# Designing a minibinder against a DUF4157 domain-containing protein

The target is a DUF4157 domain-containing protein from Gemmatimonadota, possibly a single domain of it. Its binding site spans helices, strands and loops, and mixes hydrophobic side chains with several arginines.

Target sequence: MERSTTQHDAGFVARLVGSLIGRPVALPVDLVRRYPELGEARWRVGGLPPRVGGWCLGQRTVAGITLGRCIWLAPGARVAPELLLHELCHVRQFGRGRAFPFLYVWESLRRGYHQNRFEAEADAFARGVLAERPPA

The starting design is a helical minibinder of 94 residues: DDDLEDILYYLGILLQQQYLRRVLEKNEDKEEIYEATDEAFEAPESEEALLKAAMKEFVEIAVRYGDDDDAKRAAKAALDEDSEEAFFAFFFLA

Co-folded model of the target and the binder:
Amino acid sequence: MERSTTQHDAGFVARLVGSLIGRPVALPVDLVRRYPELGEARWRVGGLPPRVGGWCLGQRTVAGITLGRCIWLAPGARVAPELLLHELCHVRQFGRGRAFPFLYVWESLRRGYHQNRFEAEADAFARGVLAERPPA
Amino acid sequence: DDDLEDILYYLGILLQQQYLRRVLEKNEDKEEIYEATDEAFEAPESEEALLKAAMKEFVEIAVRYGDDDDAKRAAKAALDEDSEEAFFAFFFLA
């Protein structure tokens, strides 16, 4: 009985955590076949991260946000190759070193999101991949 | 699990971004703040040194330019501890 209560409490905590971190998602097989580099990231849908990203930009949510090796997509966002590749570039930027998020934050504070060099790099990366491997 | 730890770590950094934005908006000397912080980010000898310098500089901005006495006390305590864990804990308090 006491352990069942503990399991119910753990189940509630797990559901709360799931609501905060979203749910794992598999990308369409055709997208992964066309852009195998997307496998470098873990993919999730929903949760707090897209809403926190939106809040930082004065919006309700963002279509995608990357934290470490994990990419969160907003519920109902279009799974467009350009968005996915843009976020993948952020995964690679995070992989350069643990200081990256601080450099990113400072760049945003100093130059704004739209002038942020790491956003420009991600846009260029996505467009470069799409130019060589257009979507089907 | 690992995704929760990542969320908490990076959300703390995003919370610190919003705090720093407020601090910078309230200060007339933000060009001086920008230059001093740029220097801190350009001096490190290693990636580990860069990480610690970056976290520490974000905490130092709160001490030097913040207007919330509770936040400044917490920031000063984190600077005295001088550890990644203490700096990170401050990010959630701000």

All structures and binding changes here are computed predictions, not experimental observations. Each variant is built on the best design so far and compared with it. Substitutions always refer to the binder.

## Asp3Glu

What does Asp3Glu do? It is predicted to be advantageous and is kept. In binder helix 1, aspartate forms salt bridges with the target's Arg42 and Arg44. Glutamate keeps the Arg42 bridge and trades Arg44 for packing against the target's Cys70 and Trp72, probably because its extra methylene extends its reach.

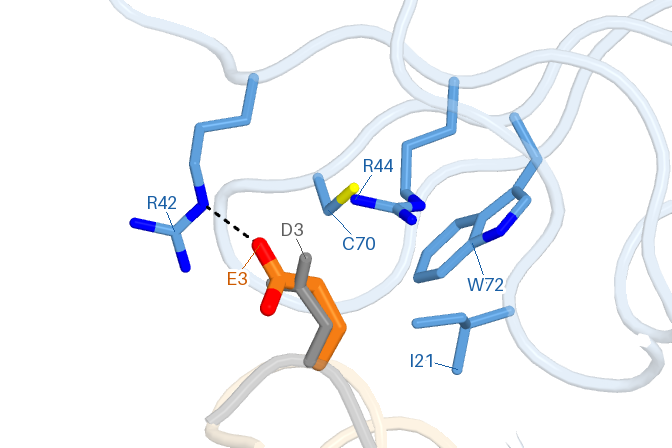
Asp3Glu near Arg42, Arg44, Cys70 and Trp72, with the old side chain gray, the new one orange and target residues blue. Each close-up shows one of several predicted models, with close polar atoms joined by dashes; the discussion ignores those that don't recur across predictions.

## Arg21Gln/Lys30Arg/Ala62Ile

How does Arg21Gln/Lys30Arg/Ala62Ile fare? The set is predicted to be advantageous, and all three carry forward. Binder Arg21 only grazes the target's Cys56 and Leu109, whereas glutamine settles against Leu109. Binder positions 30 and 62 make no lasting contact before or after. Elsewhere, binder Tyr9 gains contact with target Phe102. No single substitution can be credited.

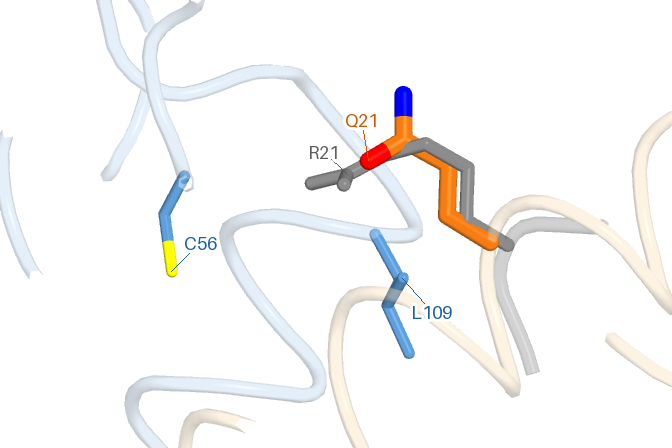
Arg21Gln beside the target's Cys56 and Leu109.

## Thr37Val

What happens with Thr37Val? It is predicted to be damaging and is dropped. Threonine and valine both lie against target Trp106 from binder helix 2, so replacing the hydroxyl with a methyl brings no new partner. Binder Tyr9 loses target Phe102 while other helix 1 contacts appear, leaving no clear explanation.

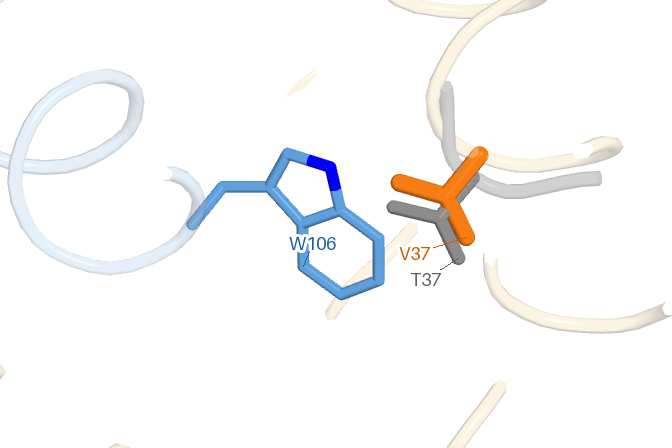
Thr37Val next to the target's Trp106.

## Leu14Met/Leu20Ile/Asp38Ser

Does Leu14Met/Leu20Ile/Asp38Ser help or hurt? The combination is predicted to be damaging and is discarded. Methionine turns the light contacts of binder Leu14 into packing against target Cys56 and Ile65, and binder position 20 stays on target Leu109. Serine, however, gives up Asp38's hydrogen bond to target Trp106 and salt bridge to target Arg110. That loss may be the cost, even though binder Glu35 now pairs with the arginine.

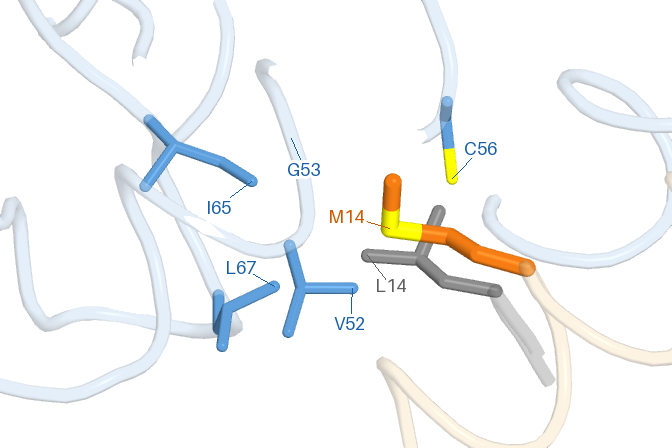
Leu14Met among the target's Val52, Cys56, Ile65 and Leu67.

## Leu15Ile/Gln18Lys/Tyr34Glu

What follows from Leu15Ile/Gln18Lys/Tyr34Glu? This variant is predicted to be advantageous and becomes the best design so far. Binder position 15 keeps target Trp55 but leaves Val52. Binder position 18 moves from target Cys56 to Trp55, where lysine both packs and hydrogen-bonds to the backbone. Binder Glu34 retains tyrosine's contacts with target Trp106 and Arg110 and adds a salt bridge to the latter. Binder Arg30 also reaches the backbone of target Leu109. The new polar bonds plausibly help, though their shares are unknown.

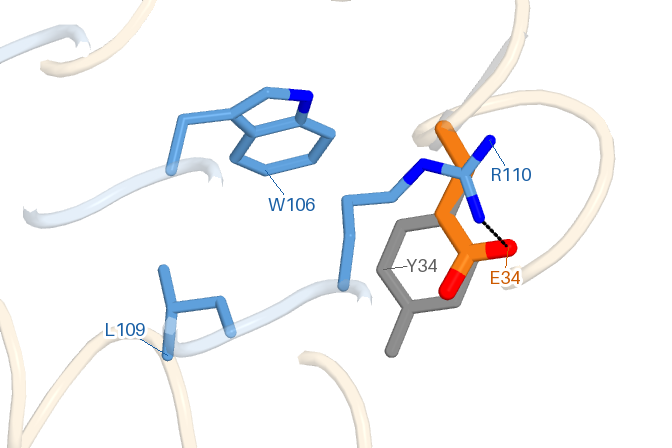
Tyr34Glu near the target's Trp106, Leu109 and Arg110.

## Asp2Glu/Gln17Met/Ala54Gly

How does Asp2Glu/Gln17Met/Ala54Gly compare? It is predicted to be severely damaging and is set aside. Binder position 2 stays off the target, and position 17 rests on target Val105 with either side chain. Glycine removes the methyl that binder Ala54 presses against target Phe102 and may destabilize helix 3. The salt bridge from binder Glu34 also disappears. Any of these changes could contribute.

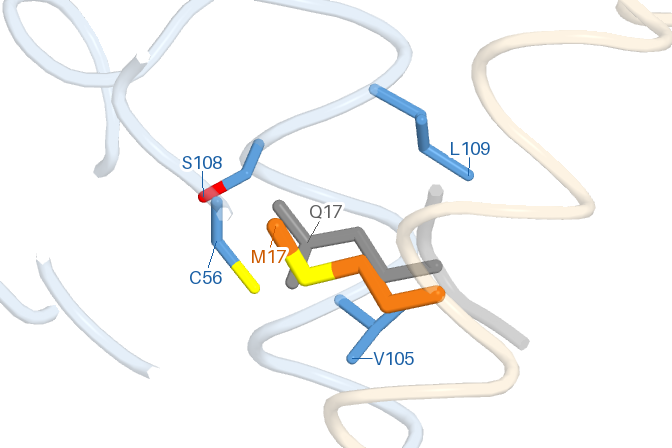
Gln17Met with the target's Cys56, Val105, Ser108 and Leu109.

## Ile33Lys/Glu34Arg/Asp38Tyr

What is the effect of Ile33Lys/Glu34Arg/Asp38Tyr? It is predicted to be highly damaging and is rejected. No reliable bound arrangement emerges, so only the old contacts can guide us. Binder Ile33 just brushes target Trp106, while binder Glu34 and Asp38 pair with target Arg110. Removing both acids and adding positive charge near that arginine is a likely problem.

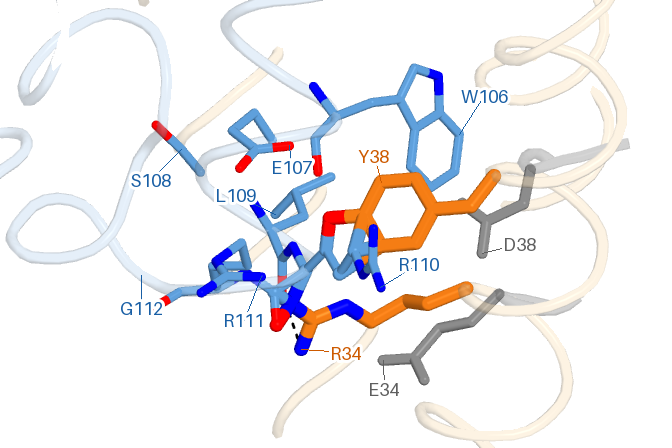
Asp38Tyr and Glu34Arg beside the target stretch from Trp106 to Gly112.

## Tyr10Trp/Lys18Glu/Glu84Trp

Where does Tyr10Trp/Lys18Glu/Glu84Trp lead? The prediction is that it is very damaging, so it is dropped; the binder's placement becomes uncertain. Binder Tyr10 sits among target Leu67, Gly68, Phe94 and Pro101, where tryptophan may be too bulky. Glutamate cannot donate Lys18's hydrogen bond to the target backbone, and tryptophan cannot replace Glu84's salt bridge to target Arg98.

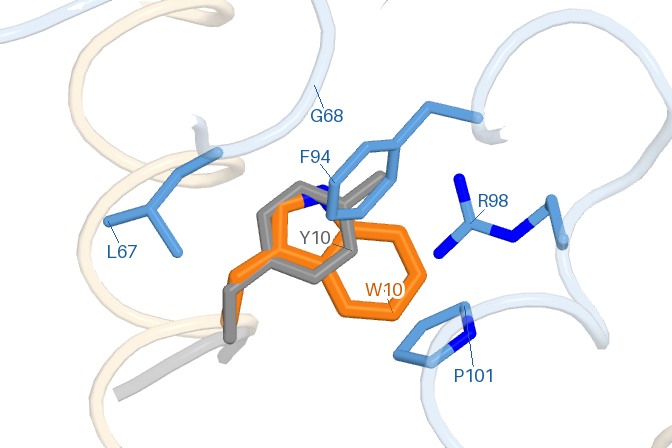
Tyr10Trp among the target's Leu67, Gly68, Phe94 and Pro101.

## Lys18Trp/Asp38Glu/Glu84Lys

What about Lys18Trp/Asp38Glu/Glu84Lys? These substitutions are predicted to be strongly damaging and are not kept. Without a dependable model of the complex, the causes are conjecture. Tryptophan replaces the flexible lysine at target Trp55, a longer acid may fit target Trp106 and Arg110 poorly, and binder Lys84 could repel target Arg98.

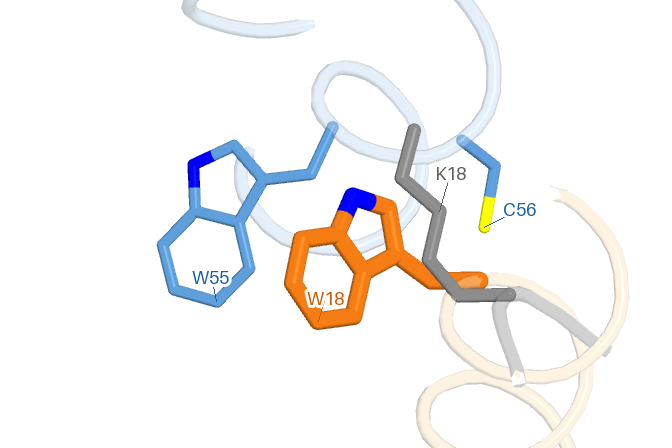
Lys18Trp beside the target's Trp55 and Cys56.

## Ile33Val/Asp38Gln/Phe58Ile

How is Ile33Val/Asp38Gln/Phe58Ile expected to behave? It is predicted to be severely damaging and is abandoned, with the binding geometry unresolved. Valine trims a marginal contact with target Trp106, and glutamine removes a charge that pairs with target Arg110. Binder Phe58 spans target Phe102, Val105 and Trp106, a surface that isoleucine may be too small to cover.

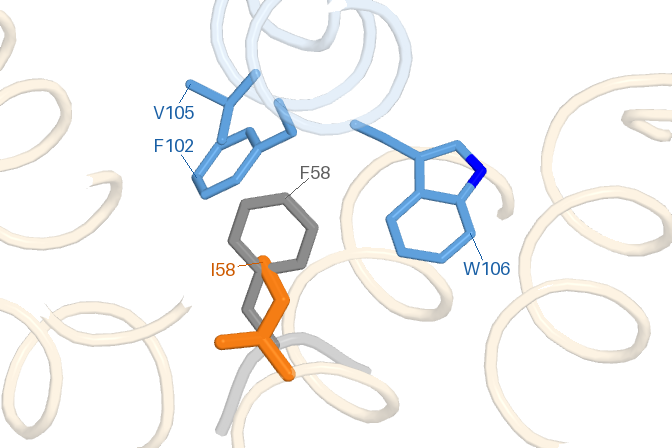
Phe58Ile against the target's Phe102, Val105 and Trp106.

## Leu14Phe/Phe41Ala

What does Leu14Phe/Phe41Ala bring? The pair is predicted to be highly damaging and is discarded. The binder cannot be placed with confidence. A ring may crowd the spot where binder Leu14 meets target Val52, while alanine removes the ring that binder Phe41 lays against target Leu103 and Trp106.

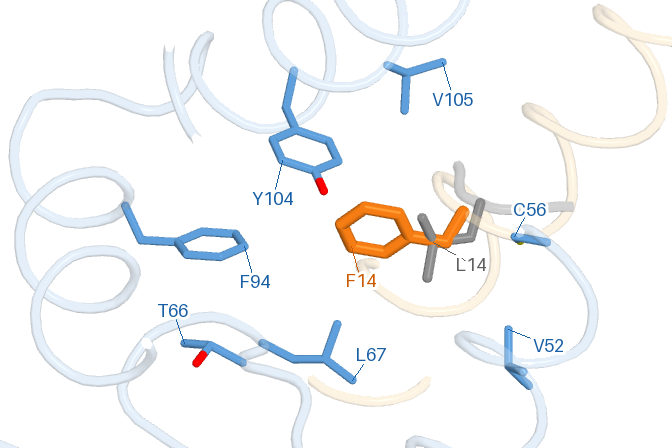
Leu14Phe near the target's Val52, Cys56, Leu67 and Val105.

## Gln17Met

What does Gln17Met do alone? It is predicted to be strongly damaging and is not adopted. Glutamine contacts target Val105, and methionine extends this to Cys56 and Leu109, which looks a good hydrophobic match. Binder Tyr9 does lose target Phe102, but the contacts hardly explain so large a setback.

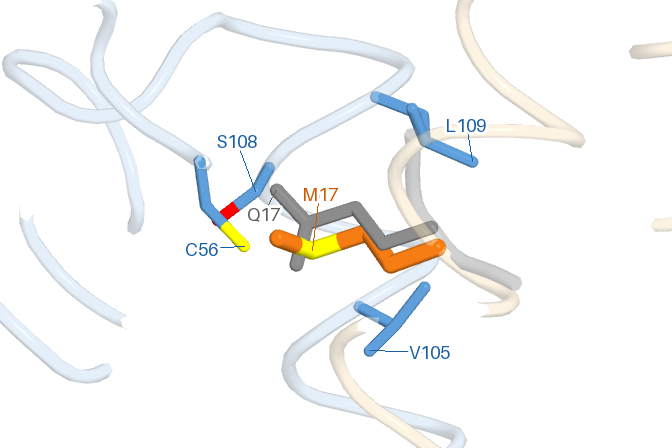
Gln17Met near the target's Cys56, Val105 and Leu109.

## Gln17Met/Thr37Val

How does Gln17Met/Thr37Val turn out? It is predicted to be damaging, though less so than Gln17Met alone, and is dropped. Methionine again reaches target Cys56, Val105 and Leu109, and valine keeps threonine's contact with target Trp106. These contacts do not account for the decline, and the separate penalties evidently do not add up.

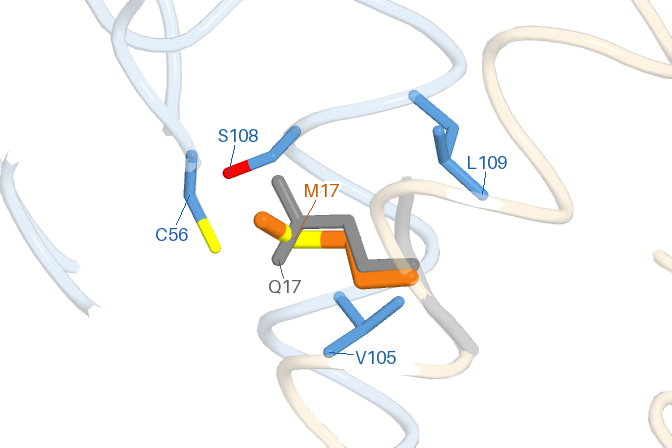
Gln17Met amid the target's Cys56, Val105, Ser108 and Leu109.

## Ile7Tyr/Phe58Ile/Phe91Met

What comes of Ile7Tyr/Phe58Ile/Phe91Met? The variant is predicted to be very damaging and is rejected; no trustworthy complex is obtained. Tyrosine may overfill the place of binder Ile7 against target Ile21 and Trp72. The other substitutions each remove a ring from beside target Phe102, possibly weakening an aromatic cluster.

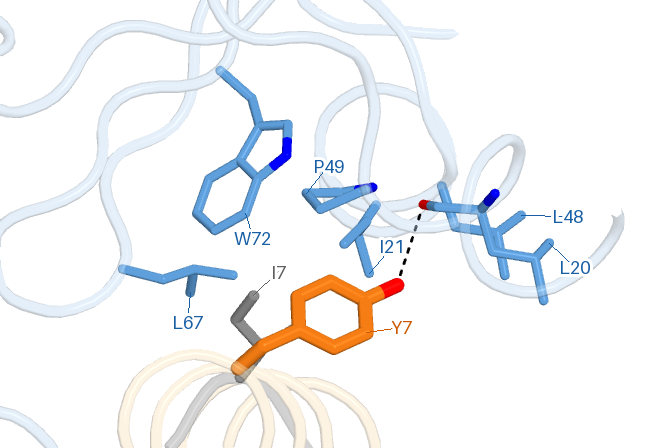
Ile7Tyr near the target's Ile21, Pro49, Leu67 and Trp72.

## Gln17Met/Phe91Tyr

What results from Gln17Met/Phe91Tyr? The pair is predicted to be advantageous, and both are kept. Methionine once more adds target Cys56 and Leu109 to the Val105 contact. In binder helix 5, tyrosine lies against target Phe102 just as phenylalanine does. Comparison with Gln17Met alone points to Phe91Tyr as the difference, but no new contact explains the hydroxyl's benefit, and tyrosine is untested without Met17.

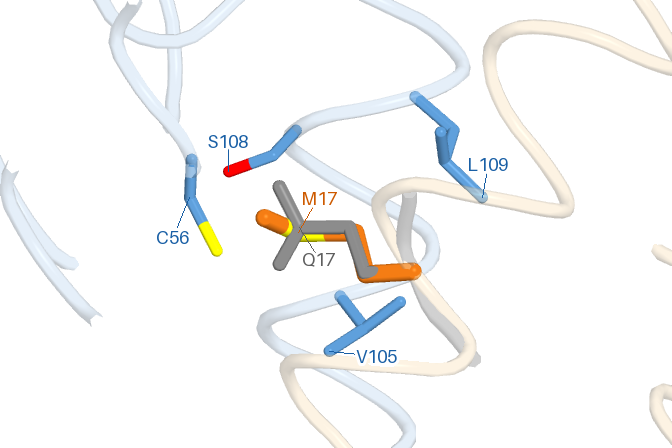
Gln17Met facing the target's Cys56, Val105 and Leu109.

## Glu47Gln/Glu48Asp/Leu51Val

How does Glu47Gln/Glu48Asp/Leu51Val perform? It is predicted to be severely damaging and is left out. In binder helix 3, Gln47 keeps glutamate's contact with target Gly97 and hydrogen bond to the Arg98 backbone, adding one to Ala99. Position 48, previously unengaged, forms a salt bridge with target Arg98. Val51 keeps leucine's partners, target Arg98, Ala99 and Phe102. Binder Phe41 loses target Leu103, and valine may pack less fully and suit the helix less well, but the contacts leave the size of the loss unexplained.

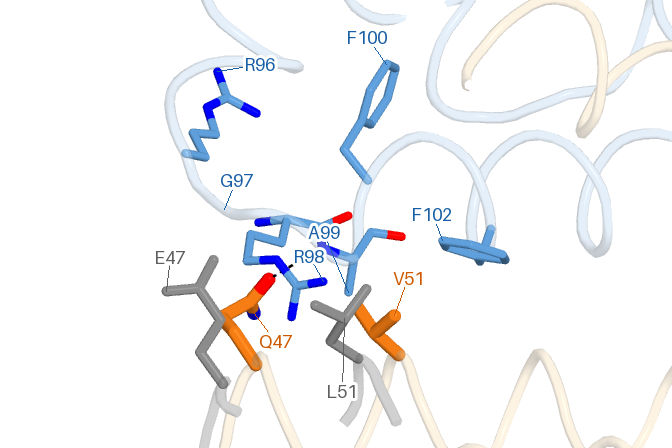
Glu47Gln and Leu51Val beside the target's Gly97, Arg98, Ala99 and Phe102.

## What the target wants from a binder

The best design overall carries Asp3Glu/Leu15Ile/Gln17Met/Gln18Lys/Arg21Gln/Lys30Arg/Tyr34Glu/Ala62Ile/Phe91Tyr. Its predicted binding is far better than the starting design's, and its interface is modelled with confidence.

Final sequence: DDELEDILYYLGILIQMKYLQRVLEKNEDREEIEEATDEAFEAPESEEALLKAAMKEFVEIIVRYGDDDDAKRAAKAALDEDSEEAFFAFYFLA

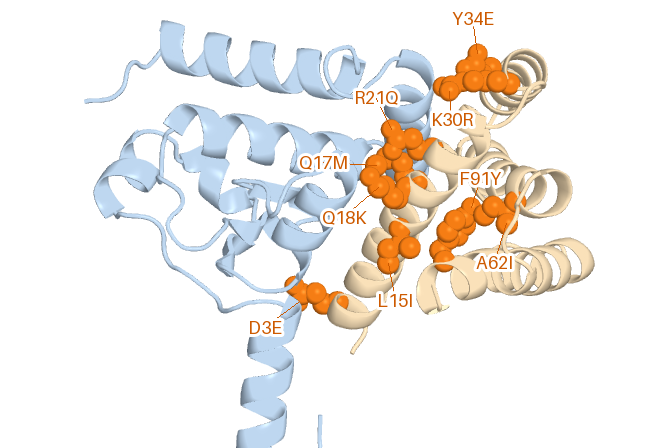
The whole final complex, with the target pale blue, the binder pale orange and side chains that differ from the start as orange spheres.

The predictions favor aromatic cover for the target's Phe102 and Trp106. Binder Phe41 and Phe58 touch both, while Tyr9, Tyr91, Leu51 and Ala54 help enclose Phe102. Along binder helix 1, they favor Tyr10 by target Phe94 and Pro101, and aliphatic side chains at 7, 11, 13, 14 and 20. Methionine at 17 is favored only alongside Tyr91.

Around this core, the predictions favor acids facing the target's arginines: binder Glu3 at Arg42, Glu84 at Arg98, and Glu34 and Asp38 near Arg110. Binder Lys18, Arg30 and Glu47 supply hydrogen bonds to the target's backbone.

They disfavor valine at binder position 37 and variants that remove those acids, shrink the side chains around target Phe102 and Trp106, or put larger rings at binder positions 7, 10 and 14. Most of these warnings come from combined substitutions, so they are tentative for any one position. Extra contacts alone do not ensure better predicted binding.